Researcher: An arginine juts from a helix of our target, phosphoribosyl-ATP pyrophosphohydrolase, just where a hydrophobic patch meets a row of acidic residues. A helical minibinder of 83 residues is designed to lie across it.

The target sequence is: MSSTTPVQEGSSSGEGLRKQIRCVEEFYSVFSRYPIITTPAVNIGLERIRMCHRLMAEENQEYLDAAEAGDLVEVADALGDKLYILCGTIIAHGMQDIIEDVFAEIHRSNMTKLGSDGKPIRREGDGKILKGPNYSRPDLKGIVESKVVKEEEKK

The starting binder is: MEEKKKRAEELIKAFQGGENKEVEDFEELADLLIELVNNGEWKAEDVLETLDKIAEKEKDEELKRAYLTVILYFVWKIAKSNR

Modelled complex:
């Protein structure tokens, strides 16, 4: 008698990165009094910028150490921590509301590097993926500026 | 370890008294405190209370935000160490 696992239908279609960002915002609210901004900004203070960089660099090194040691559980831990810290950096720059749009636009642009046959065009010799006939750059400026303008209009 | 504990105590006193306001020294203090807590020398709750009071009394909002940023780093590192 064969055992069957029910096929799940109607499962959540993906809550995007915003769910993880909310988890990290919760962590900050429980353990810190640091104000959270929601308007994209680059001028968040040199100390905050340096701390974000330090945390990401530390987690990069921990990933490498885990992977070179062949420790699968520690690789999973390091990858989870990298995502946690990346979400923290997104929050630090006030990009919670736009980061998914930024990611989608980057992905759209990357996929325009395909040739007319739907396959990557590669440079002979080194295999570098070249720009295809339909290549277009990501329009990140529009995404960022749209959010900044909306927030200024509310003030 | 005794050198690190002594250095941490010196930094705490300097920040509590307002003598030291250098963010880089506050970062050094946080690193020392992470090590002292992880090694069992000091309790995380006592250390966090001390750091919070330093930041809370600071009237310069930009400096206060810098202190809070370092405290957030401290909290993350302690939470990570306990996993």
């Amino acid at each position: 008698m064969s055992s069957t696992t029910p096929v799940q239908e109607g499962s959540s279609s993906g809550e995007g990165l915003r769910k993880q960002i909310r988890c990290v915002e919760e962590f900050y609210s429980v353990f810190s009094r640091y104000p959270i901004i929601t308007t994209p900004a680059v001028n968040i203070g040199l100390e905050r910028i340096r701390m974000c960089h330090r945390l990401m660099a530390e987690e990069n090194q921990e990933y490498l150490d885990a992977a070179e040691a062949g420790d699968l559980v520690e690789v999973a831990d390091a990858l989870g921590d990298k995502l946690y810290i990346l979400c923290g950096t997104i929050i630090a720059h006030g990009m919670q509301d736009i980061i998914e749009d930024v990611f989608a636009e980057i992905h759209r642009s990357n996929m325009t590097k395909l040739g007319s046959d739907g396959k990557p065009i590669r440079r002979e010799g080194d295999g570098k993926i070249l720009k295809g006939p339909n290549y277009s750059r990501p329009d990140l400026k529009g995404i960022v500026e749209s959010k900044v303008v909306k927030e200024e209009e509310k003030k | 370890m005794e050198e690190k504990k002594k250095r941490a105590e010196e930094l705490i006193k300097a920040f509590q008294g307002g003598e030291n306001k250098e963010v880089e020294d506050f970062e050094e203090l946080a690193d020392l405190l992470i090590e002292l807590v992880n090694n069992g020398e000091w309790k995380a709750e006592d250390v966090l209370e001390t750091l919070d009071k330093i930041a809370e009394k600071e009237k310069d909002e930009e400096l206060k935000r810098a202190y809070l940023t370092v405290i957030l780093y401290f909290v993350w590192k302690i939470a990570k160490s306990n996993r």

Modeller: All structures and binding changes here are computed, with nothing measured at the bench. Each candidate makes swaps in the best binder so far, called the reference, and is compared with it.

Researcher: What does p.Lys77Glu do in the binder's fourth helix?

Modeller: Predicted affinity holds about steady, so the reference stays. Binder Lys77 forms a salt bridge with target Glu58, and the swap puts two negative charges side by side instead. That bridge appears dispensable.

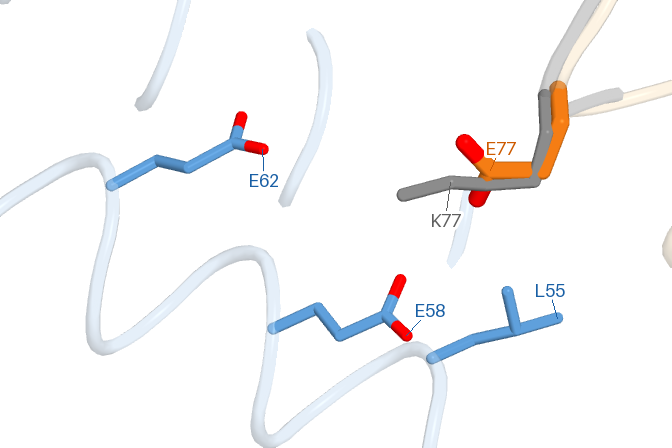
The swap p.Lys77Glu, with the old side chain gray, the new one orange, and target Leu55, Glu58 and Glu62 blue. In every panel, a dashed line is a polar contact in that particular model; the text counts only contacts that most of the models share.

Researcher: And p.Tyr73Asp with p.Lys80Tyr, on the same helix?

Modeller: Computed binding goes down sharply. In the reference, binder Tyr73 lies against target Met51, Arg54 and Leu55 and hydrogen-bonds to Arg54 and Glu58, while binder Lys80 pairs with target Glu59, Glu62 and Asp81. The candidate cannot be placed reliably. Losing the ring, the positive charge or both could be responsible.

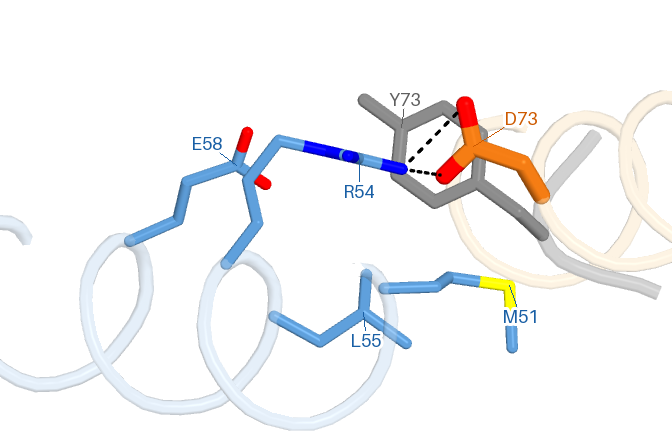
The swap p.Tyr73Asp beside target Met51, Arg54, Leu55 and Glu58.

Researcher: How about p.Leu68Tyr and p.Leu72Tyr, earlier in that helix?

Modeller: Predicted affinity increases, and this becomes the reference. Binder position 68 extends its contact from target Tyr34 to Ser32 and Arg33. Binder position 72 keeps target Tyr28 and adds a hydrogen bond to Ser32. Larger rings with polar tips plausibly suit this partly polar edge, though neither swap is tested alone. Binder Glu24 also gains a salt bridge to target Arg50.

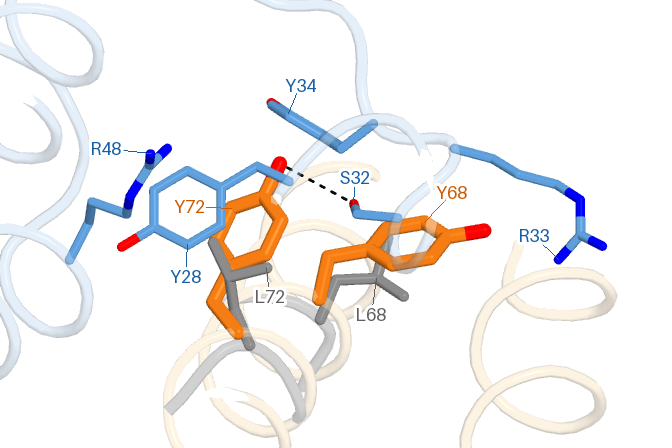
The swaps p.Leu68Tyr and p.Leu72Tyr with target Tyr28, Ser32, Arg33 and Tyr34.

Researcher: What follows from p.Asp31Leu in the second helix?

Modeller: It scores below the reference. Binder Asp31 forms a salt bridge with target Arg54, the arginine you describe, whereas leucine only grazes it. Binder Tyr73 also loses its hydrogen bond to that arginine, which seems to favor polar partners.

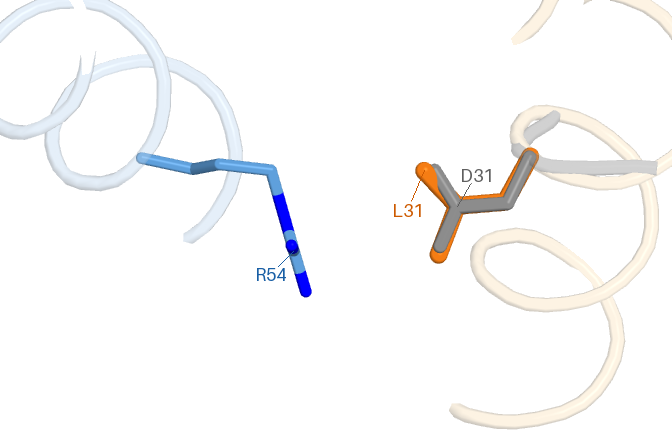
The swap p.Asp31Leu next to target Arg54.

Researcher: And p.Glu56Asp in the third helix?

Modeller: Computed binding goes down. Binder Glu56 has no consistent target contact, while the shorter aspartate gains a salt bridge with target Arg33. The contacts don't explain the decline.

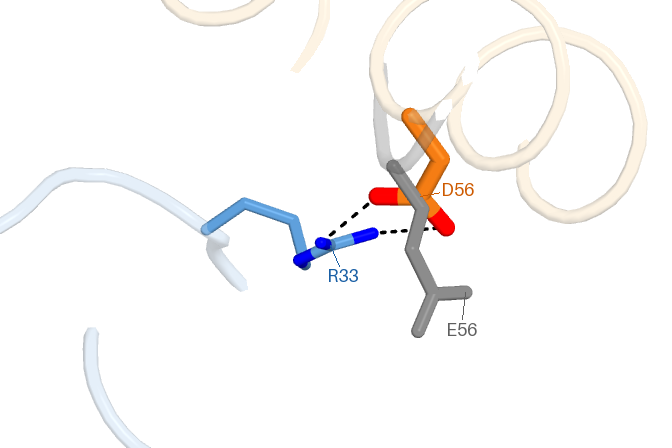
The swap p.Glu56Asp next to target Arg33.

Researcher: How does p.Arg65Asn fare, early in the fourth helix?

Modeller: Predicted affinity decreases. Binder Arg65 rests against target Tyr34 and Ile44 and forms a salt bridge with Glu47. Asparagine retains only Tyr34, suggesting that arginine's reach, its charge or both are useful.

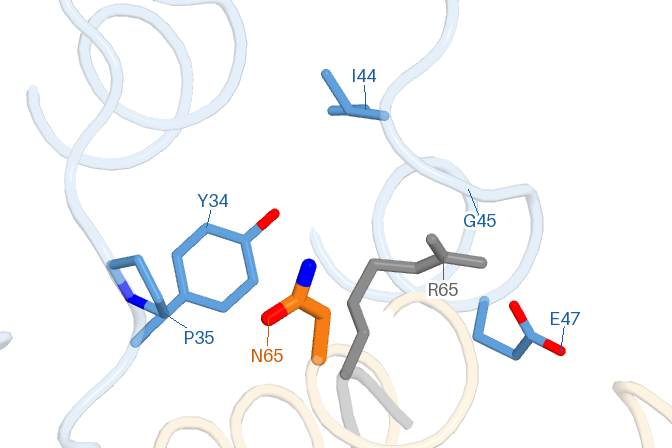
The swap p.Arg65Asn among target Tyr34, Ile44 and Glu47.

Researcher: What about p.Asp31Pro?

Modeller: This candidate scores below the reference. The salt bridge to target Arg54 disappears, and binder Val23 and Glu24 lose touch with target Arg50. Proline may disturb the helix, but the missing charge pair is what it shares with leucine here.

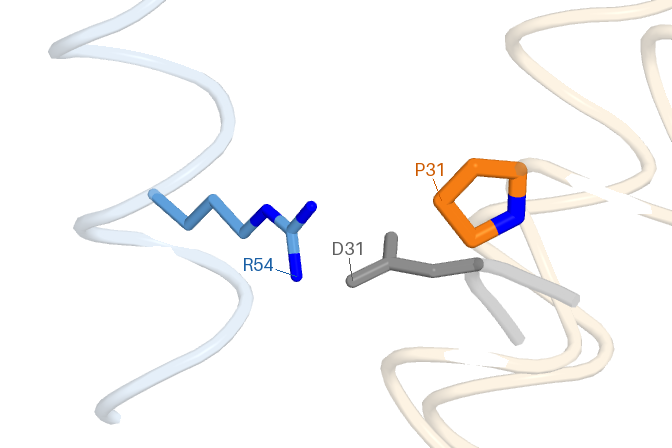
The swap p.Asp31Pro beside target Arg54.

Researcher: And p.Glu27Ile, a turn earlier on that helix?

Modeller: Computed binding is essentially unchanged, and the swap is not kept. Binder Glu27 pairs with target Arg50 and touches Met51. Isoleucine gives up the salt bridge but preserves the methionine contact, which may be the more useful part.

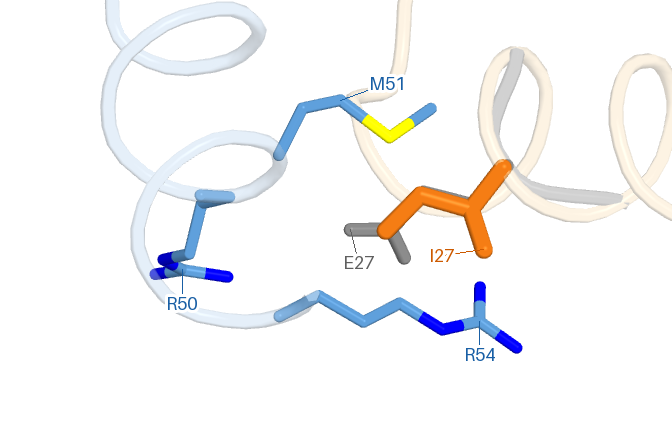
The swap p.Glu27Ile with target Arg50, Met51 and Arg54.

Researcher: Suppose p.Arg65Ser comes with p.Trp76Phe, both in the fourth helix?

Modeller: Predicted affinity decreases. Serine merely brushes target Tyr34 and Arg48, losing the arginine's hold on Ile44 and Glu47. Phenylalanine keeps the tryptophan's target neighbors, Leu55, Asp81, Tyr84 and Ile85. The contacts point toward the serine, but the pair leaves that unresolved.

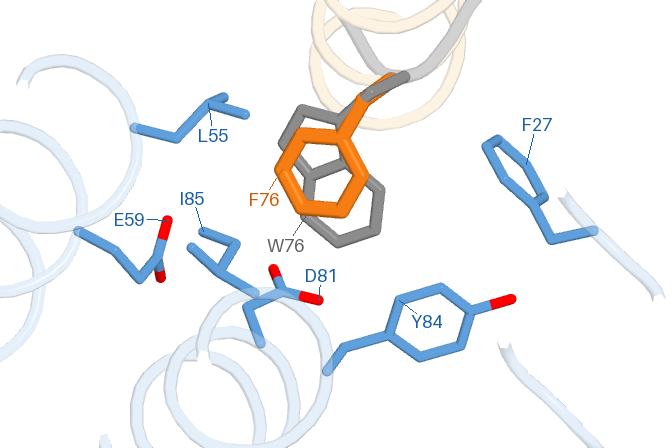
The swap p.Trp76Phe among target Leu55, Asp81, Tyr84 and Ile85.

Researcher: What of p.Trp76Val with p.Lys80Asn?

Modeller: That scores far below the reference, with no dependable binding arrangement. Valine is much smaller than the ring that meets target Leu55, Tyr84 and Ile85, and asparagine lacks the charge that complements Glu59, Glu62 and Asp81. Either loss might undo this end of the interface.

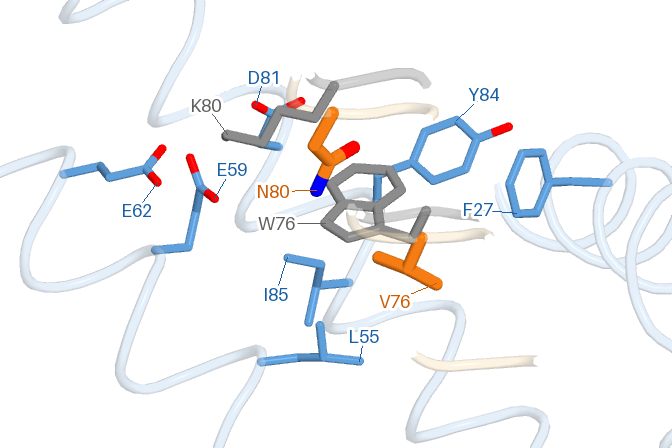
The swaps p.Trp76Val and p.Lys80Asn with target Leu55, Glu59, Glu62, Asp81, Tyr84 and Ile85.

Researcher: Where does p.Arg65Met land?

Modeller: Computed binding goes down. Methionine settles against target Pro35 in place of the arginine's partners, Tyr34, Ile44 and Glu47. A long, flexible side chain apparently isn't enough without arginine's charged, hydrogen-bonding tip.

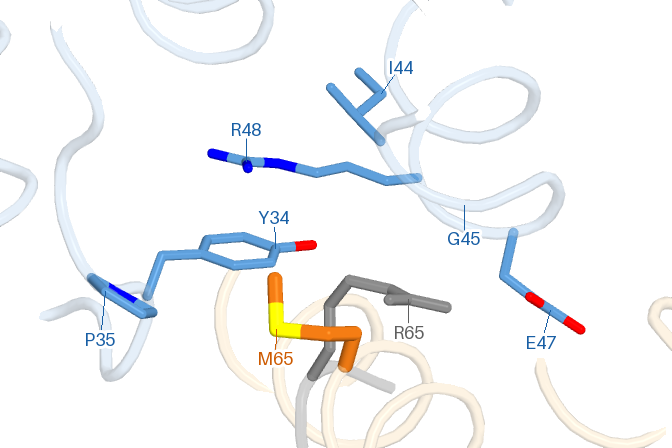
The swap p.Arg65Met near target Tyr34, Pro35, Ile44 and Glu47.

Researcher: And p.Glu27Gln in the second helix with p.Ala66Gly in the fourth?

Modeller: They score about level with the reference, which stays. Glutamine, like isoleucine, keeps target Met51 while dropping the bridge to Arg50. Binder Ala66 touches target Glu47, and glycine substitutes a backbone hydrogen bond to it. Both swaps look tolerated, though opposing effects could cancel.

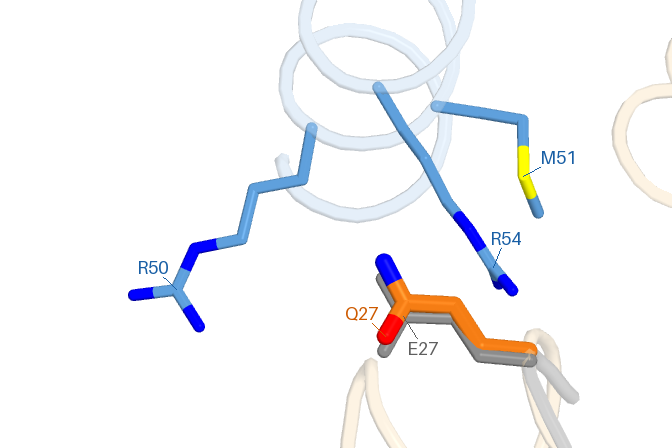
The swap p.Glu27Gln beside target Arg50, Met51 and Arg54.

Researcher: What happens with p.Asp31Arg plus p.Arg65Ser?

Modeller: Predicted affinity decreases. Binder position 31 now brings a positive charge up to target Arg54, replacing attraction with likely repulsion. Serine hydrogen-bonds to target Tyr34 but lacks the contacts with Ile44 and Glu47. Binder Val23 also loses its target contacts, so the cost could have several sources.

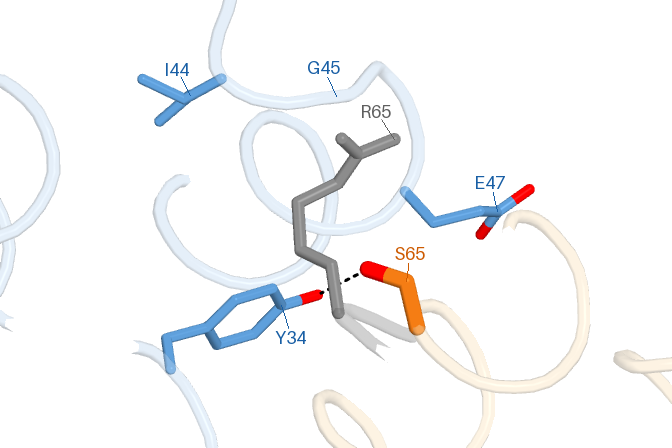
The swap p.Arg65Ser with target Tyr34, Ile44 and Glu47.

Researcher: How about p.Thr69Ala in the fourth helix?

Modeller: Computed binding goes up substantially, making this the reference. Binder Thr69 contacts target Glu47, Arg48 and Met51, and alanine keeps Glu47 and Arg48. Around it, binder Glu27 gains a salt bridge to target Arg54, binder Arg65 a hydrogen bond to the backbone of target Asn43, and binder Tyr68 a backbone hydrogen bond with target Arg48. The smaller, helix-friendly alanine may let the whole helix seat more closely.

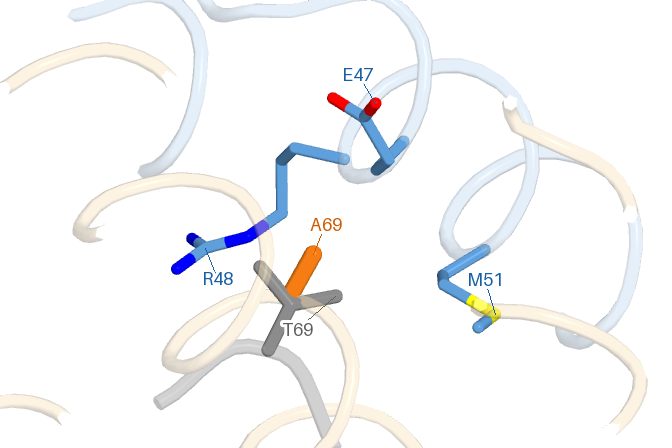
The swap p.Thr69Ala facing target Glu47, Arg48 and Met51.

Researcher: And p.Tyr73Val together with p.Trp76His?

Modeller: Predicted affinity decreases steeply. Valine still meets target Met51, Arg54 and Leu55 but cannot make tyrosine's hydrogen bonds to Arg54 and Glu58. Histidine gains target Phe27 and Tyr28 while losing tryptophan's Asp81 contact and hydrogen bond to Glu59. Large rings that also hydrogen-bond seem to fit better, though the two effects can't be separated.

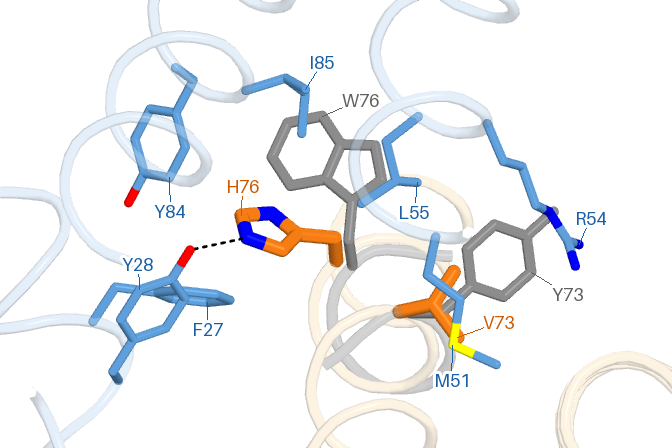
The swaps p.Tyr73Val and p.Trp76His among target Phe27, Tyr28, Met51, Arg54 and Leu55.

Researcher: What do p.Val23Arg, in the second helix, and p.Tyr68His do?

Modeller: Together they score below the reference. Arginine loses valine's contact with target Leu46 and sits near the like-charged Arg50, whose bridges to binder Glu24 and Glu27 vanish. Histidine keeps target Tyr34 and adds Pro35, but gives up Arg33 and the backbone hydrogen bond with Arg48. Repulsion and the smaller ring may both contribute.

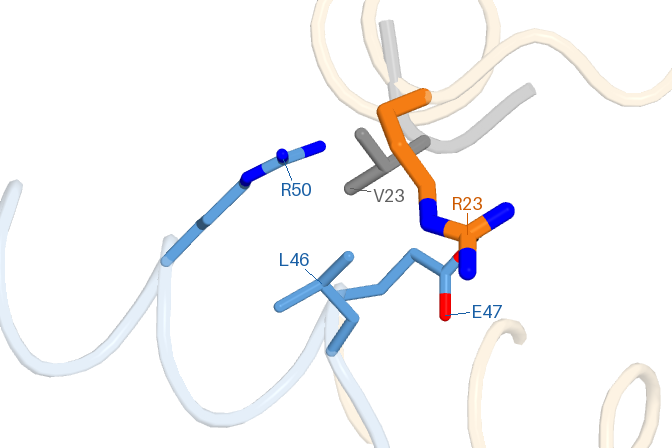
The swap p.Val23Arg near target Leu46, Glu47 and Arg50.

Researcher: How does p.Glu27Asp compare?

Modeller: Computed binding goes down. Aspartate retains the salt bridges to target Arg50 and Arg54 but no longer reaches Met51, and binder Glu24 loses its bridge to target Arg50. Isoleucine and glutamine keep that methionine contact and hold level with their earlier reference, so reach may matter more than charge here.

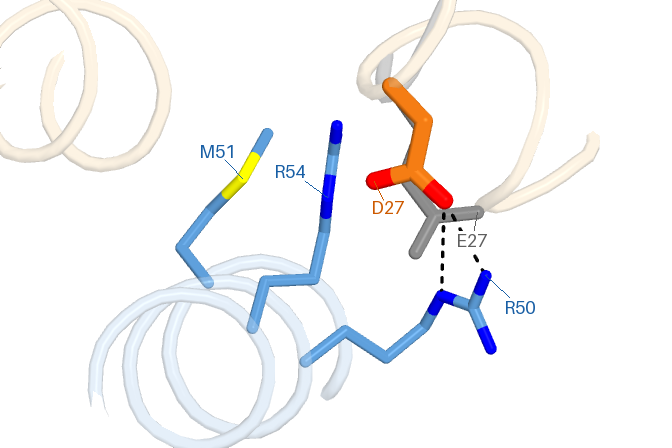
The swap p.Glu27Asp with target Arg50, Met51 and Arg54.

Researcher: And p.Arg65His?

Modeller: It scores far below the reference. Here binder Arg65 lies against target Tyr34 and Ile44 and hydrogen-bonds to the Asn43 backbone, while histidine only skims Ile44. The links from binder Glu27 to target Arg54 and from binder Tyr68 to target Arg48 go too. A short, mostly neutral ring probably cannot span these loops.

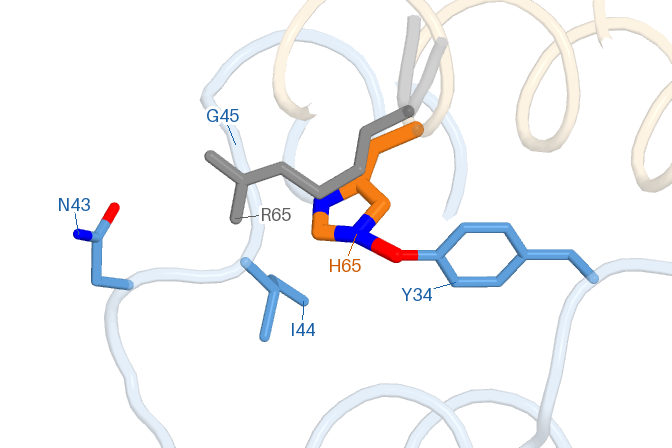
The swap p.Arg65His beside target Tyr34, Asn43 and Ile44.

Researcher: Which design comes out best overall?

Modeller: The one carrying p.Leu68Tyr, p.Thr69Ala and p.Leu72Tyr. Its predicted affinity is far above that of the start, and its interface is modelled with confidence.

Its sequence is: MEEKKKRAEELIKAFQGGENKEVEDFEELADLLIELVNNGEWKAEDVLETLDKIAEKEKDEELKRAYYAVIYYFVWKIAKSNR

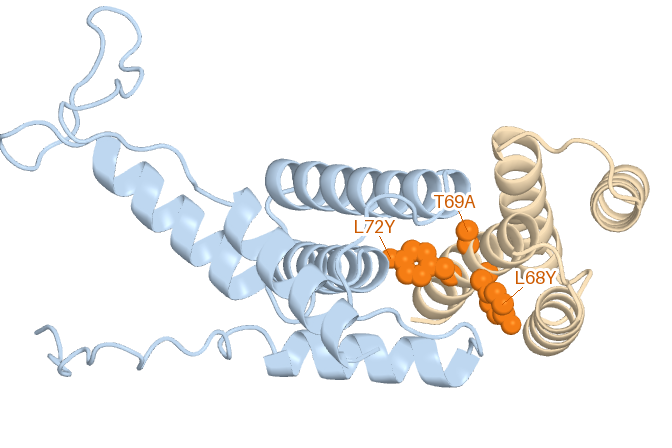
The whole final complex, with the target pale blue, the binder pale orange and side chains that differ from the start as orange spheres.

Researcher: So what does this target want from a binder?

Modeller: The predictions favor an interface carried by the binder's fourth helix. At one end, an arginine at 65 reaches the target loops around Tyr34 and Ile44. Next comes a small alanine at 69, facing target Glu47 and Arg48, with tyrosines at binder 68 and 72, favored as a pair, toward target Tyr34 and Tyr28. Binder Tyr73 and Trp76 cover the hydrophobic patch around target Leu55 and hydrogen-bond to its rim, and binder Lys80 meets the acidic cluster. The evidence for those three comes only from paired swaps.

On the binder's second helix, the predictions favor an acid at 31 for target Arg54, and a side chain at 27 that reaches target Met51. They argue against replacing binder Arg65, shrinking both central aromatics, or returning to threonine at 69, and more tentatively against positive charges beside target Arg50 and Arg54. Salt bridges alone are a poor guide: the one from binder Lys77 appears expendable, and gaining one at binder position 56 comes with lower predicted affinity.